# Side-chain changes in a minibinder for the Leptospira FR47-like protein

The target is the FR47-like protein from Leptospira.

Target sequence: MKFTIEKVTDKNLDTLVSLFGEYRKFYEKAPQPENEKQFIGERYKKQDSYICVAITESSQVIGFAQCYFTFSSLSMCNVLVLNDLYVNPDYRNMKVGKEIIHHVIEYCRKNDFKGITLETAESNSVARKIYENLGFTKDDSYLHYYLVVS

Starting binder sequence: MPEDELRELFEEFKRAYYEAEDGIEAAKAYVEERGLSDDDLYAFLGYVLDQAEENDDPEIEEAAMEIVDDYDLYRP

A model of the two together, with the target as the first chain:
């Protein structure tokens, strides 16, 4: 079975929302179909993220990544945040996840992004090894702080 | 998964790997035979990778990563 990676379009937005729901379920988040649809719809309408999808020849969406745009002030450049990555578990042995990441890397090269950053839990050994094998290096030079403002 | 179960699975995984002529294929077969849920497999492979790093065992690390790739366990 063959697939391609492409930027999300109107035609595959509903299927993407379903995959986003499965992604959130994987992280043990309560299902919120209406909020999930609204969130993805707003990202797409505003074009304030880059979303790509893996699509089979039968037009089935089998994986996606969502990337956010950020900057490095000291390097004065664009940086991409690989924030979401999910592959439908029914599509094993196709290297969909690896191909999605390669696509994101090429997107960065073509659009003058300095690099790609991501965050994963320290306890997530599988993810850490995946990204290290793909050439990511751990950067623990800085502390990460968060304030609840609500 | 309880750590005691992870430890037992890991010892059997290593045994399957090192007792076979084709260790990677034996390790894959062992995992497939267990029928673990995706969540349990993810947790088990994480445990294997932690142990391989702690024990400086690059062969077991490679076997685990072959299974990660086969199951397309690419998640942030």
């Amino acid at each position: 079975m063959k697939f391609t990676i492409e930027k999300v379009t109107d035609k595959n937005l509903d299927t993407l929302v379903s995959l986003f729901g499965e992604y959130r379920k994987f992280y043990e988040k309560a299902p919120q179909p209406e909020n999930e649809k609204q969130f993805i719809g707003e990202r797409y309408k505003k074009q304030d993220s880059y979303i790509c999808v893996a699509i089979t020849e039968s037009s089935q969406v089998i994986g996606f990544a969502q990337c956010y745009f950020t900057f490095s002030s000291l390097s004065m450049c664009n940086v991409l945040v690989l924030n979401d990555l999910y592959v439908n578990p029914d599509y094993r042995n196709m290297k969909v996840g690896k191909e999605i990441i390669h696509h994101v890397i090429e997107y960065c090269r073509k659009n003058d992004f300095k690099g790609i950053t991501l965050e994963t839990a320290e306890s997530n050994s599988v993810a850490r090894k995946i990204y290290e094998n793909l050439g990511f290096t751990k950067d623990d030079s800085y502390l990460h702080y968060y304030l609840v403002v609500s | 998964m309880p750590e005691d179960e992870l430890r037992e699975l890991f010892e059997e995984f290593k045994r399957a790997y090192y007792e076979a002529e084709d260790g990677i294929e034996a390790a894959k077969a062992y995992v497939e035979e267990r029928g673990l849920s995706d969540d349990d497999l993810y947790a088990f492979l994480g445990y294997v990778l932690d142990q391989a790093e702690e024990n400086d065992d690059p062969e077991i690390e490679e076997a685990a990563m072959e299974i990660v790739d086969d199951y397309d366990l690419y998640r942030p």

All structures and outcomes here are computed predictions, and none comes from a laboratory measurement.

## The helical face and the tail

Q: Binder Glu61 forms a salt bridge with target Lys129, and binder Val68, also on helix 4, rests against target Val126 and Ile130. What do p.Glu61Asp and p.Val68Ala do together?

A: The modelled interface deteriorates, so the starting design remains the template, the best design so far on which each step builds. The binder can no longer be placed with confidence. Both side chains are shorter and may fall short of their partners, but their effects cannot be separated.

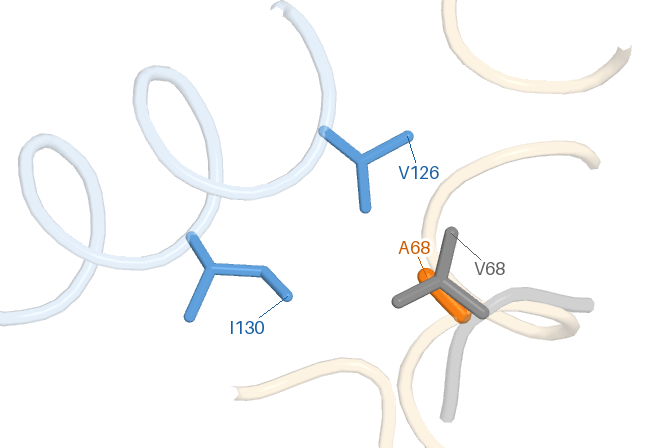
The change p.Val68Ala near target Val126 and Ile130, with the old side chain gray, the new one orange and target residues blue. The close-ups each come from a single predicted structure, whose polar contacts are dashed; the discussion ignores those that don't recur across predictions.

Q: Tyr42 on binder helix 3 lies against target Asn124 and Val126 and hydrogen bonds to Asn124. Arg75, in the binder's tail, contacts target Phe26. How do p.Tyr42Val and p.Arg75Lys fare?

A: The calculation disfavors the pair. Val42 only grazes target Val126, while Lys75 keeps Phe26 and bonds to Asn124 through its backbone. Binder Pro76 also leaves target Leu85. Losing the tyrosine's reach is a plausible cause, though this step does not isolate it.

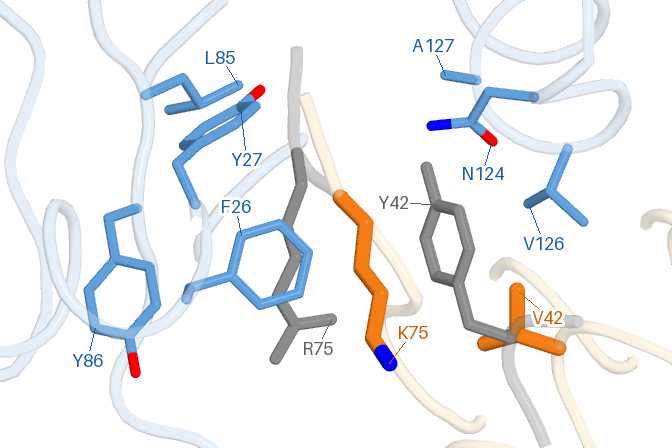
The changes p.Tyr42Val and p.Arg75Lys, with target Phe26, Asn124 and Val126.

Q: Gly46 on binder helix 3 just brushes target Ser125 and Val126. What follows from p.Gly46His?

A: It is predicted to be damaging, and no reliable arrangement of the complex emerges. The helix probably passes too close to the target here to admit a histidine ring.

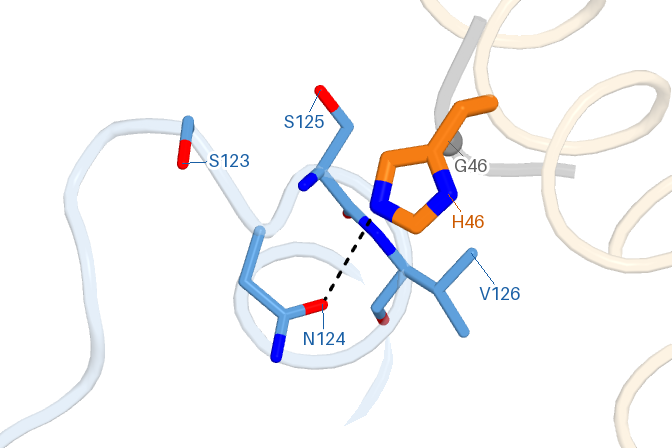
The change p.Gly46His beside target Asn124, Ser125 and Val126.

Q: What if p.Arg75Gly removes the tail side chain that leans on target Phe26?

A: The change is predicted to be tolerated, with no gain, and is not kept. Gly75 lightly touches target Leu85. Binder Pro76 trades target Tyr27 and Leu85 for Phe26, and the backbone of binder Asp69 bonds to target Lys95. These gains may offset the losses.

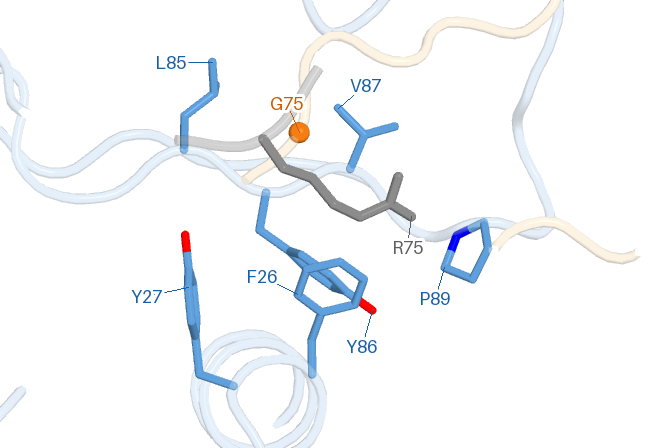
The change p.Arg75Gly among target Phe26, Tyr27 and Leu85.

Q: With binder Tyr42 against target Asn124 and Val126, and binder Arg75 against target Phe26, what comes of p.Tyr42Ser plus p.Arg75Lys?

A: The modelled interface deteriorates, and the binder's placement becomes uncertain. Serine retains a hydroxyl but probably cannot carry it as far as tyrosine does. The accompanying lysine again prevents a firm attribution.

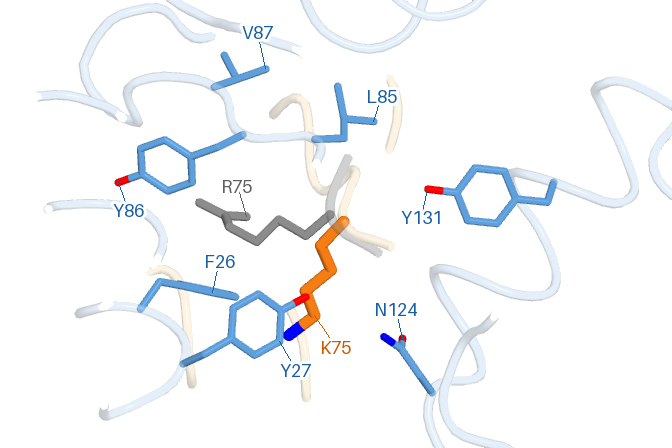
The change p.Arg75Lys with target Phe26, Tyr27 and Asn124.

Q: Asp69 on binder helix 4 makes a salt bridge with target Lys98. How does the calculation treat p.Asp69Trp?

A: It is neither favored nor disfavored, and the template stands. Trp69 spreads over target Lys95, Lys98, Ile130 and Leu134. Binder Tyr74 loses target Lys98, and the salt bridge to target Lys129 passes from binder Glu61 to Glu53. New nonpolar contact seems to roughly repay the lost charge pair.

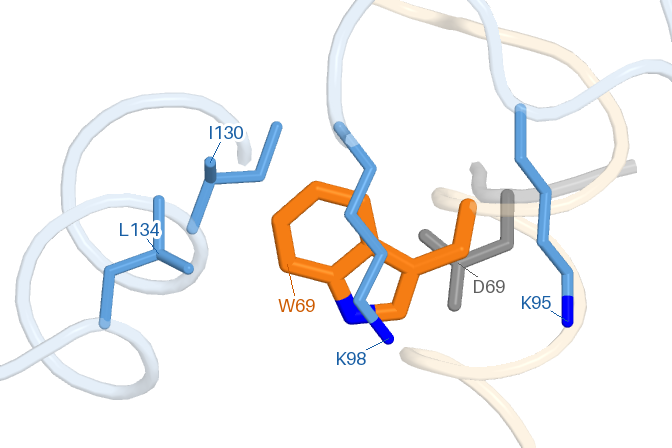
The change p.Asp69Trp with target Lys95, Lys98, Ile130 and Leu134.

Q: Binder Val68 meets the nonpolar target residues Val126 and Ile130. What is the effect of enlarging it with p.Val68Trp?

A: This step is disfavored by the calculation, which yields no trustworthy placement of the binder. The space between the helices likely fits valine but cannot hold a bulky indole, however hydrophobic.

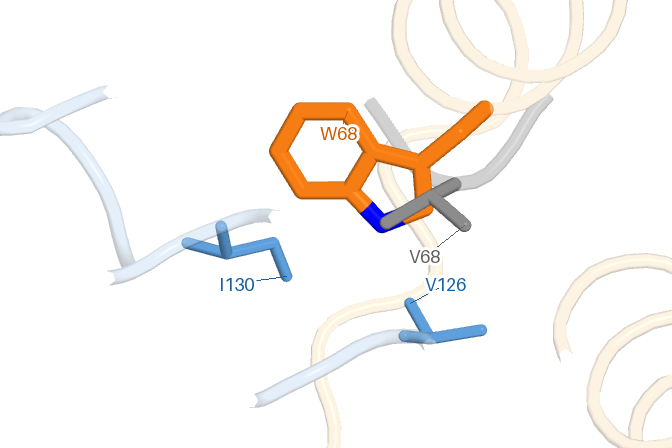
The change p.Val68Trp next to target Val126 and Ile130.

## The tail tip and helix 3

Q: Binder Arg75 contacts target Phe26. Binder Pro76 sits against target Asp84 and Leu85, its backbone bonded to Tyr27. What happens with p.Arg75Val and p.Pro76Ile?

A: The modelled interface improves, and both changes enter the template. Val75 meets target Tyr23, Phe26 and Tyr27, and its backbone bonds to Tyr131. Ile76 nestles against target Leu82, Leu85 and Tyr131, while its backbone bonds to Tyr23 and to the backbone of Leu85. Unlike proline, isoleucine offers a backbone NH and a branched nonpolar side chain, which may suit this strand. The step alone cannot assign the credit.

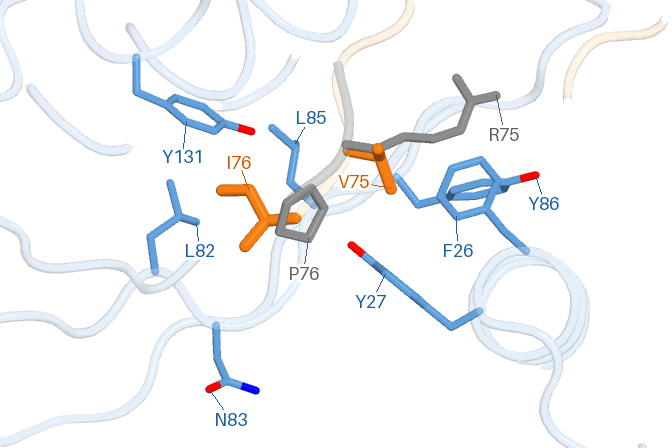
The changes p.Arg75Val and p.Pro76Ile among target Phe26, Tyr27, Leu82, Leu85 and Tyr131.

Q: Leu45 on binder helix 3 has only glancing contact with target Val126. What does p.Leu45Tyr do?

A: The calculation disfavors it. Tyr45 engages the target no further, binder Tyr42 loses target Asn124, and binder Glu61 no longer lies along target Lys129. New polar links from binder Asp39, Asp69 and Asp70 to target Arg92, Lys98 and Lys95, respectively, do not compensate. The ring may nudge the helices out of position.

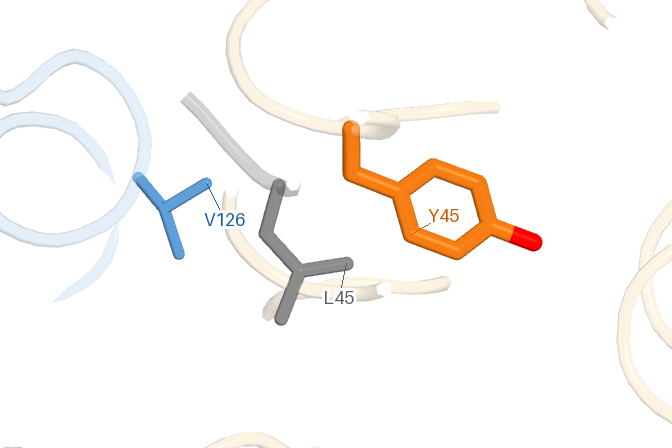
The change p.Leu45Tyr near target Val126.

Q: Binder Leu45 skims target Val126, while binder Val75 touches target Tyr23, Phe26 and Tyr27 and bonds to Tyr131. Where do p.Leu45Phe and p.Val75Asp lead?

A: The modelled interface deteriorates sharply. Phe45 still only skims target Val126, and Asp75 retains just Phe26, although binder Asp70 gains a salt bridge to target Lys95 and binder Asp72 meets target Arg92. A carboxylate among aromatic rings is probably costly, and the ring at position 45 may add to the harm.

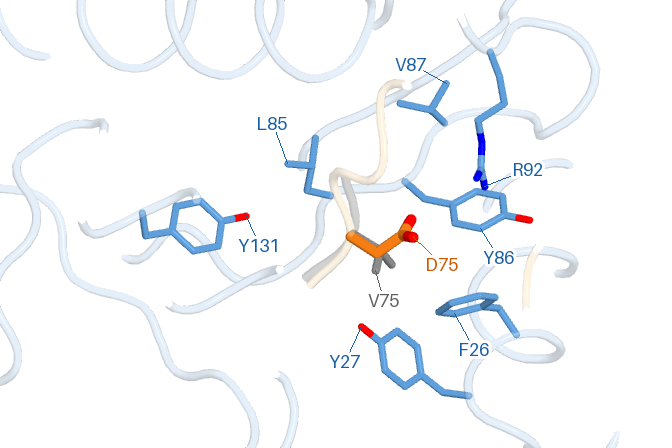
The change p.Val75Asp with target Phe26, Tyr27 and Tyr131.

Q: How does the template respond when p.Val75Gly removes the side chain facing target Tyr23, Phe26 and Tyr27?

A: The modelled interface holds about level, and valine stays. Gly75 gives up those contacts but keeps its backbone bond to target Tyr131, while binder Ile76 loses its bonds to target Tyr23 and Leu85. The valine side chain therefore seems to add little, which points toward Ile76 as the source of the earlier gain.

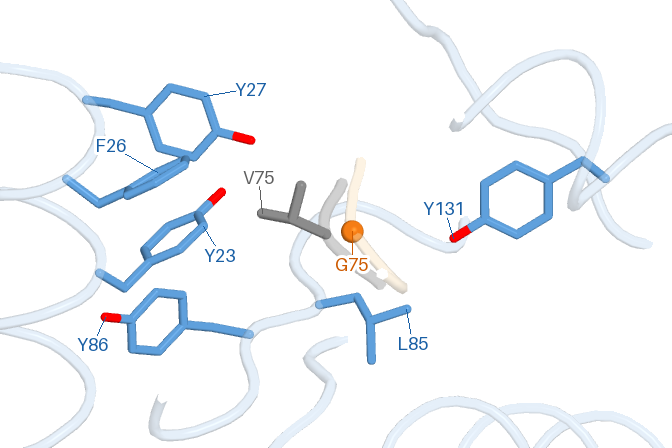
The change p.Val75Gly with target Tyr23, Phe26, Tyr27 and Tyr131.

Q: In this template, binder Tyr42 contacts target Phe26, Asn124 and Val126 and hydrogen bonds to Asn124. What results from p.Tyr42Asp alone?

A: The change is predicted to be damaging. Asp42 keeps only a faint touch on target Val126. Consistent with the valine and serine steps, a short side chain appears unable to span the surface that tyrosine covers.

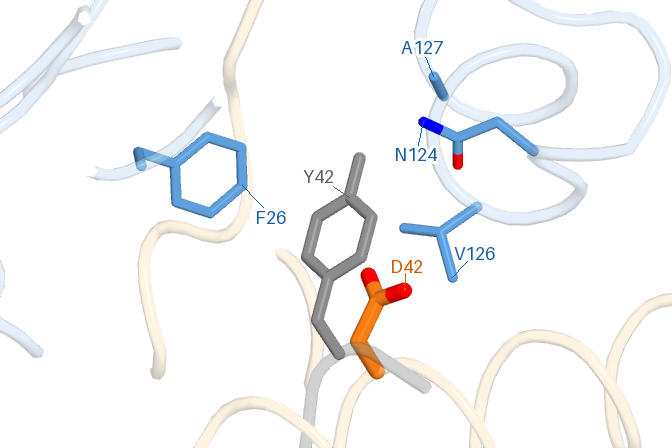
The change p.Tyr42Asp with target Phe26, Asn124 and Val126.

Q: Asp39 on binder helix 3 scarcely reaches target Phe26. What does p.Asp39Asn bring?

A: It is favored by the calculation and joins the template. Asn39 settles against target Phe26, although binder Val75 loses target Tyr23. The two side chains are similar in size, so the likely reason is that a neutral amide sheds water beside an aromatic ring more readily than a carboxylate does.

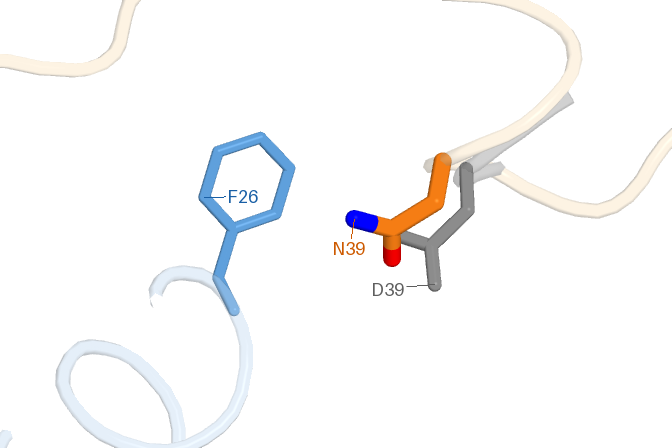
The change p.Asp39Asn beside target Phe26.

## The end of helix 4 and the loop beyond

Q: Tyr71 at the end of binder helix 4 rests on target Arg92. How does p.Tyr71Trp compare?

A: The modelled interface deteriorates. Trp71 rests on the same arginine, so the contacts do not explain the result.

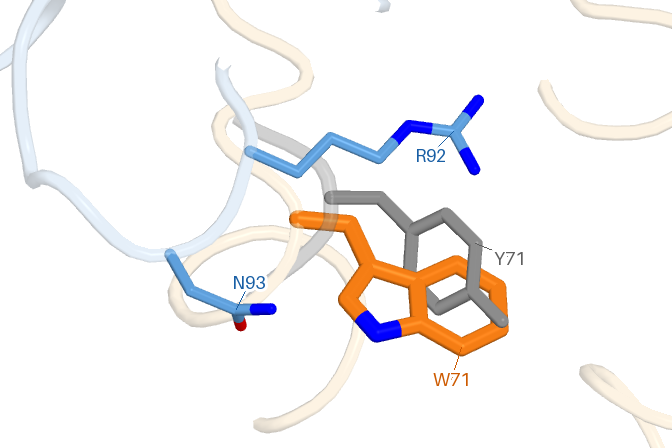
The change p.Tyr71Trp with target Arg92 and Asn93.

Q: Binder Asn39 contacts target Phe26, and binder Asp70 shares a backbone-to-backbone hydrogen bond with target Asn93. What do p.Asn39Asp and p.Asp70Glu produce?

A: Together they are predicted to be damaging. Glu70 preserves the backbone bond, but Asp39 falls back to marginal contact with target Phe26. Undoing the earlier gain at position 39 could account for this, leaving the glutamate's own effect unknown.

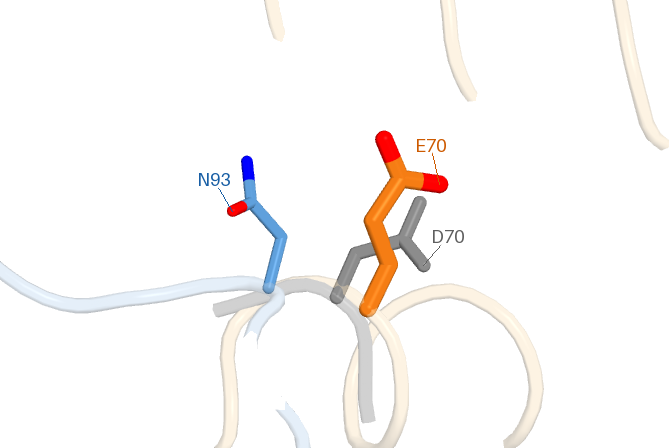
The change p.Asp70Glu next to target Asn93.

Q: Asp72 in the binder's tail contacts target Val87, Lys95 and Val96 and hydrogen bonds to the backbone of Val96 and Gly97. What about p.Asp72Ser?

A: Serine is predicted to be tolerated, without displacing the template. It keeps target Val87 and bonds to the backbone of Tyr91 instead. Binder Tyr74 gains target Leu85, binder Val75 gains target Tyr23 but loses its bond to Tyr131, and target Arg92 switches its salt bridge from binder Asp38 to Glu32. This target loop seems to offer small polar residues alternative partners.

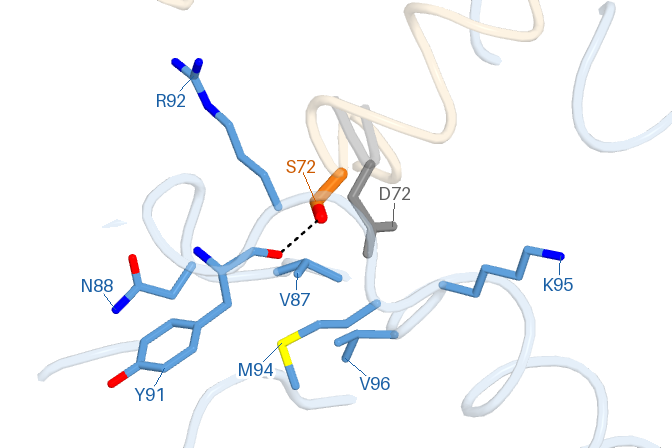
The change p.Asp72Ser among target Val87, Tyr91, Lys95 and Val96.

Q: Binder Val75 now lies against target Phe26, Tyr27 and Tyr86, its backbone bonded to Tyr131. How does p.Val75Asn fare?

A: The calculation disfavors it. Asn75 keeps target Phe26 and Tyr86 and bonds to the backbone of Val87, but loses Tyr27 and Tyr131. The backbone of binder Ile76 picks up target Tyr27. The missing Tyr131 bond may matter, since glycine keeps it and aspartate does not, though the previous step loses it without a net cost.

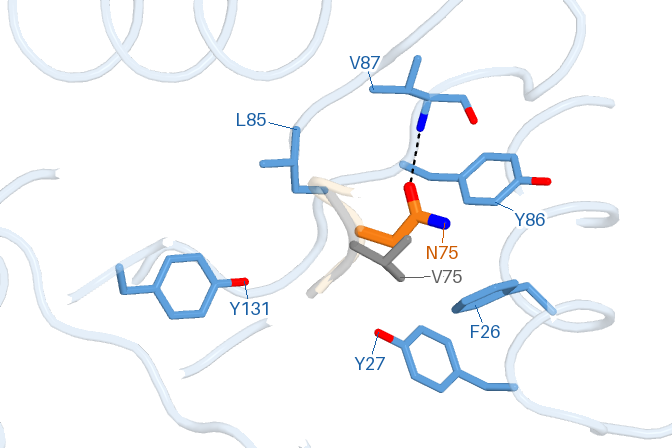
The change p.Val75Asn with target Phe26, Tyr86, Val87 and Tyr131.

Q: Starting from the same Val75 contacts with target Phe26, Tyr27, Tyr86 and Tyr131, what does p.Val75Arg do?

A: Restoring the original arginine is predicted to be advantageous, and the template adopts it. Arg75 lies along target Phe26 and Tyr86, bonds to the backbone of Val87 and retains its own backbone bond to Tyr131. Its length may let it make both bonds where asparagine cannot. Elsewhere, binder Glu32 and Asp70 replace Asp38 in pairing with target Arg92, binder Tyr74 gains target Leu85, and binder Ile76 loses its bonds to target Tyr23 and Leu85.

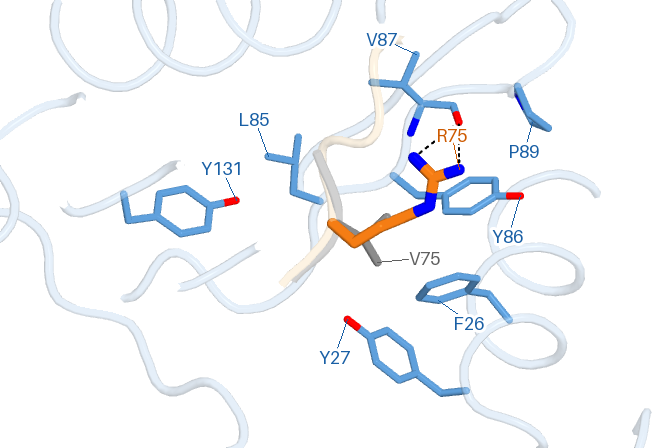
The change p.Val75Arg with target Phe26, Tyr86, Val87 and Tyr131.

Q: Tyr74 in the binder's tail sits among target Leu85, Gly97, Lys98, Ile101 and Ile130. What is the result of p.Tyr74Gln?

A: It is predicted to be severely damaging, and tyrosine stays. Gln74 keeps target Gly97, Ile101 and Ile130 but loses Leu85 and Lys98. Among other shifts, target Arg92 leaves binder Glu32 and Asp70 for Asp38. A flexible polar amide probably fills this largely nonpolar pocket much less well than a ring.

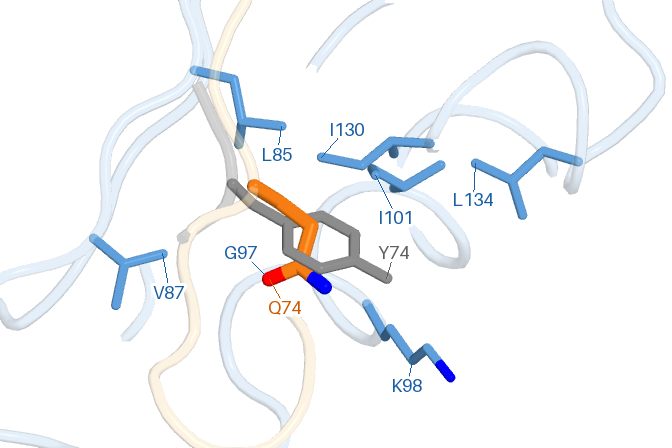
The change p.Tyr74Gln among target Leu85, Gly97, Lys98, Ile101 and Ile130.

## The whole interface

The best design differs from the start only by p.Asp39Asn and p.Pro76Ile, yet its modelled interface is greatly improved and is predicted with confidence.

Final binder sequence: MPEDELRELFEEFKRAYYEAEDGIEAAKAYVEERGLSDNDLYAFLGYVLDQAEENDDPEIEEAAMEIVDDYDLYRI

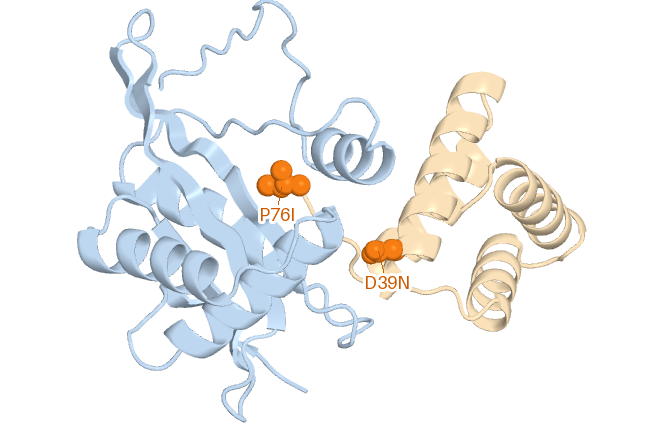
The final complex, with the target pale blue, the binder pale orange and side chains that differ from the start as orange spheres.

The predictions favor a binder tail with an aromatic Tyr74 in the pocket lined by target Leu85, Ile101 and Ile130, and a nonpolar Ile76 against target Leu82, Leu85 and Tyr131. Beside that isoleucine, binder position 75 does best with arginine, which reaches along target Phe26 and Tyr86 to the Val87 backbone. Binder position 72 accepts a small polar residue, either aspartate or serine.

On the binder's helices, they favor neutral Asn39 beside target Phe26, Tyr42 spanning target Phe26, Asn124 and Val126, compact Val68 against target Val126 and Ile130, and Tyr71 on target Arg92. Acidic binder residues pair with target Arg92, Lys98 and Lys129, although binder position 69 also tolerates tryptophan.

The calculations advise against larger rings or added bulk at binder positions 45, 46, 68 and 71, smaller replacements for Tyr42 or Tyr74, aspartate at 39, and asparagine or probably aspartate at 75.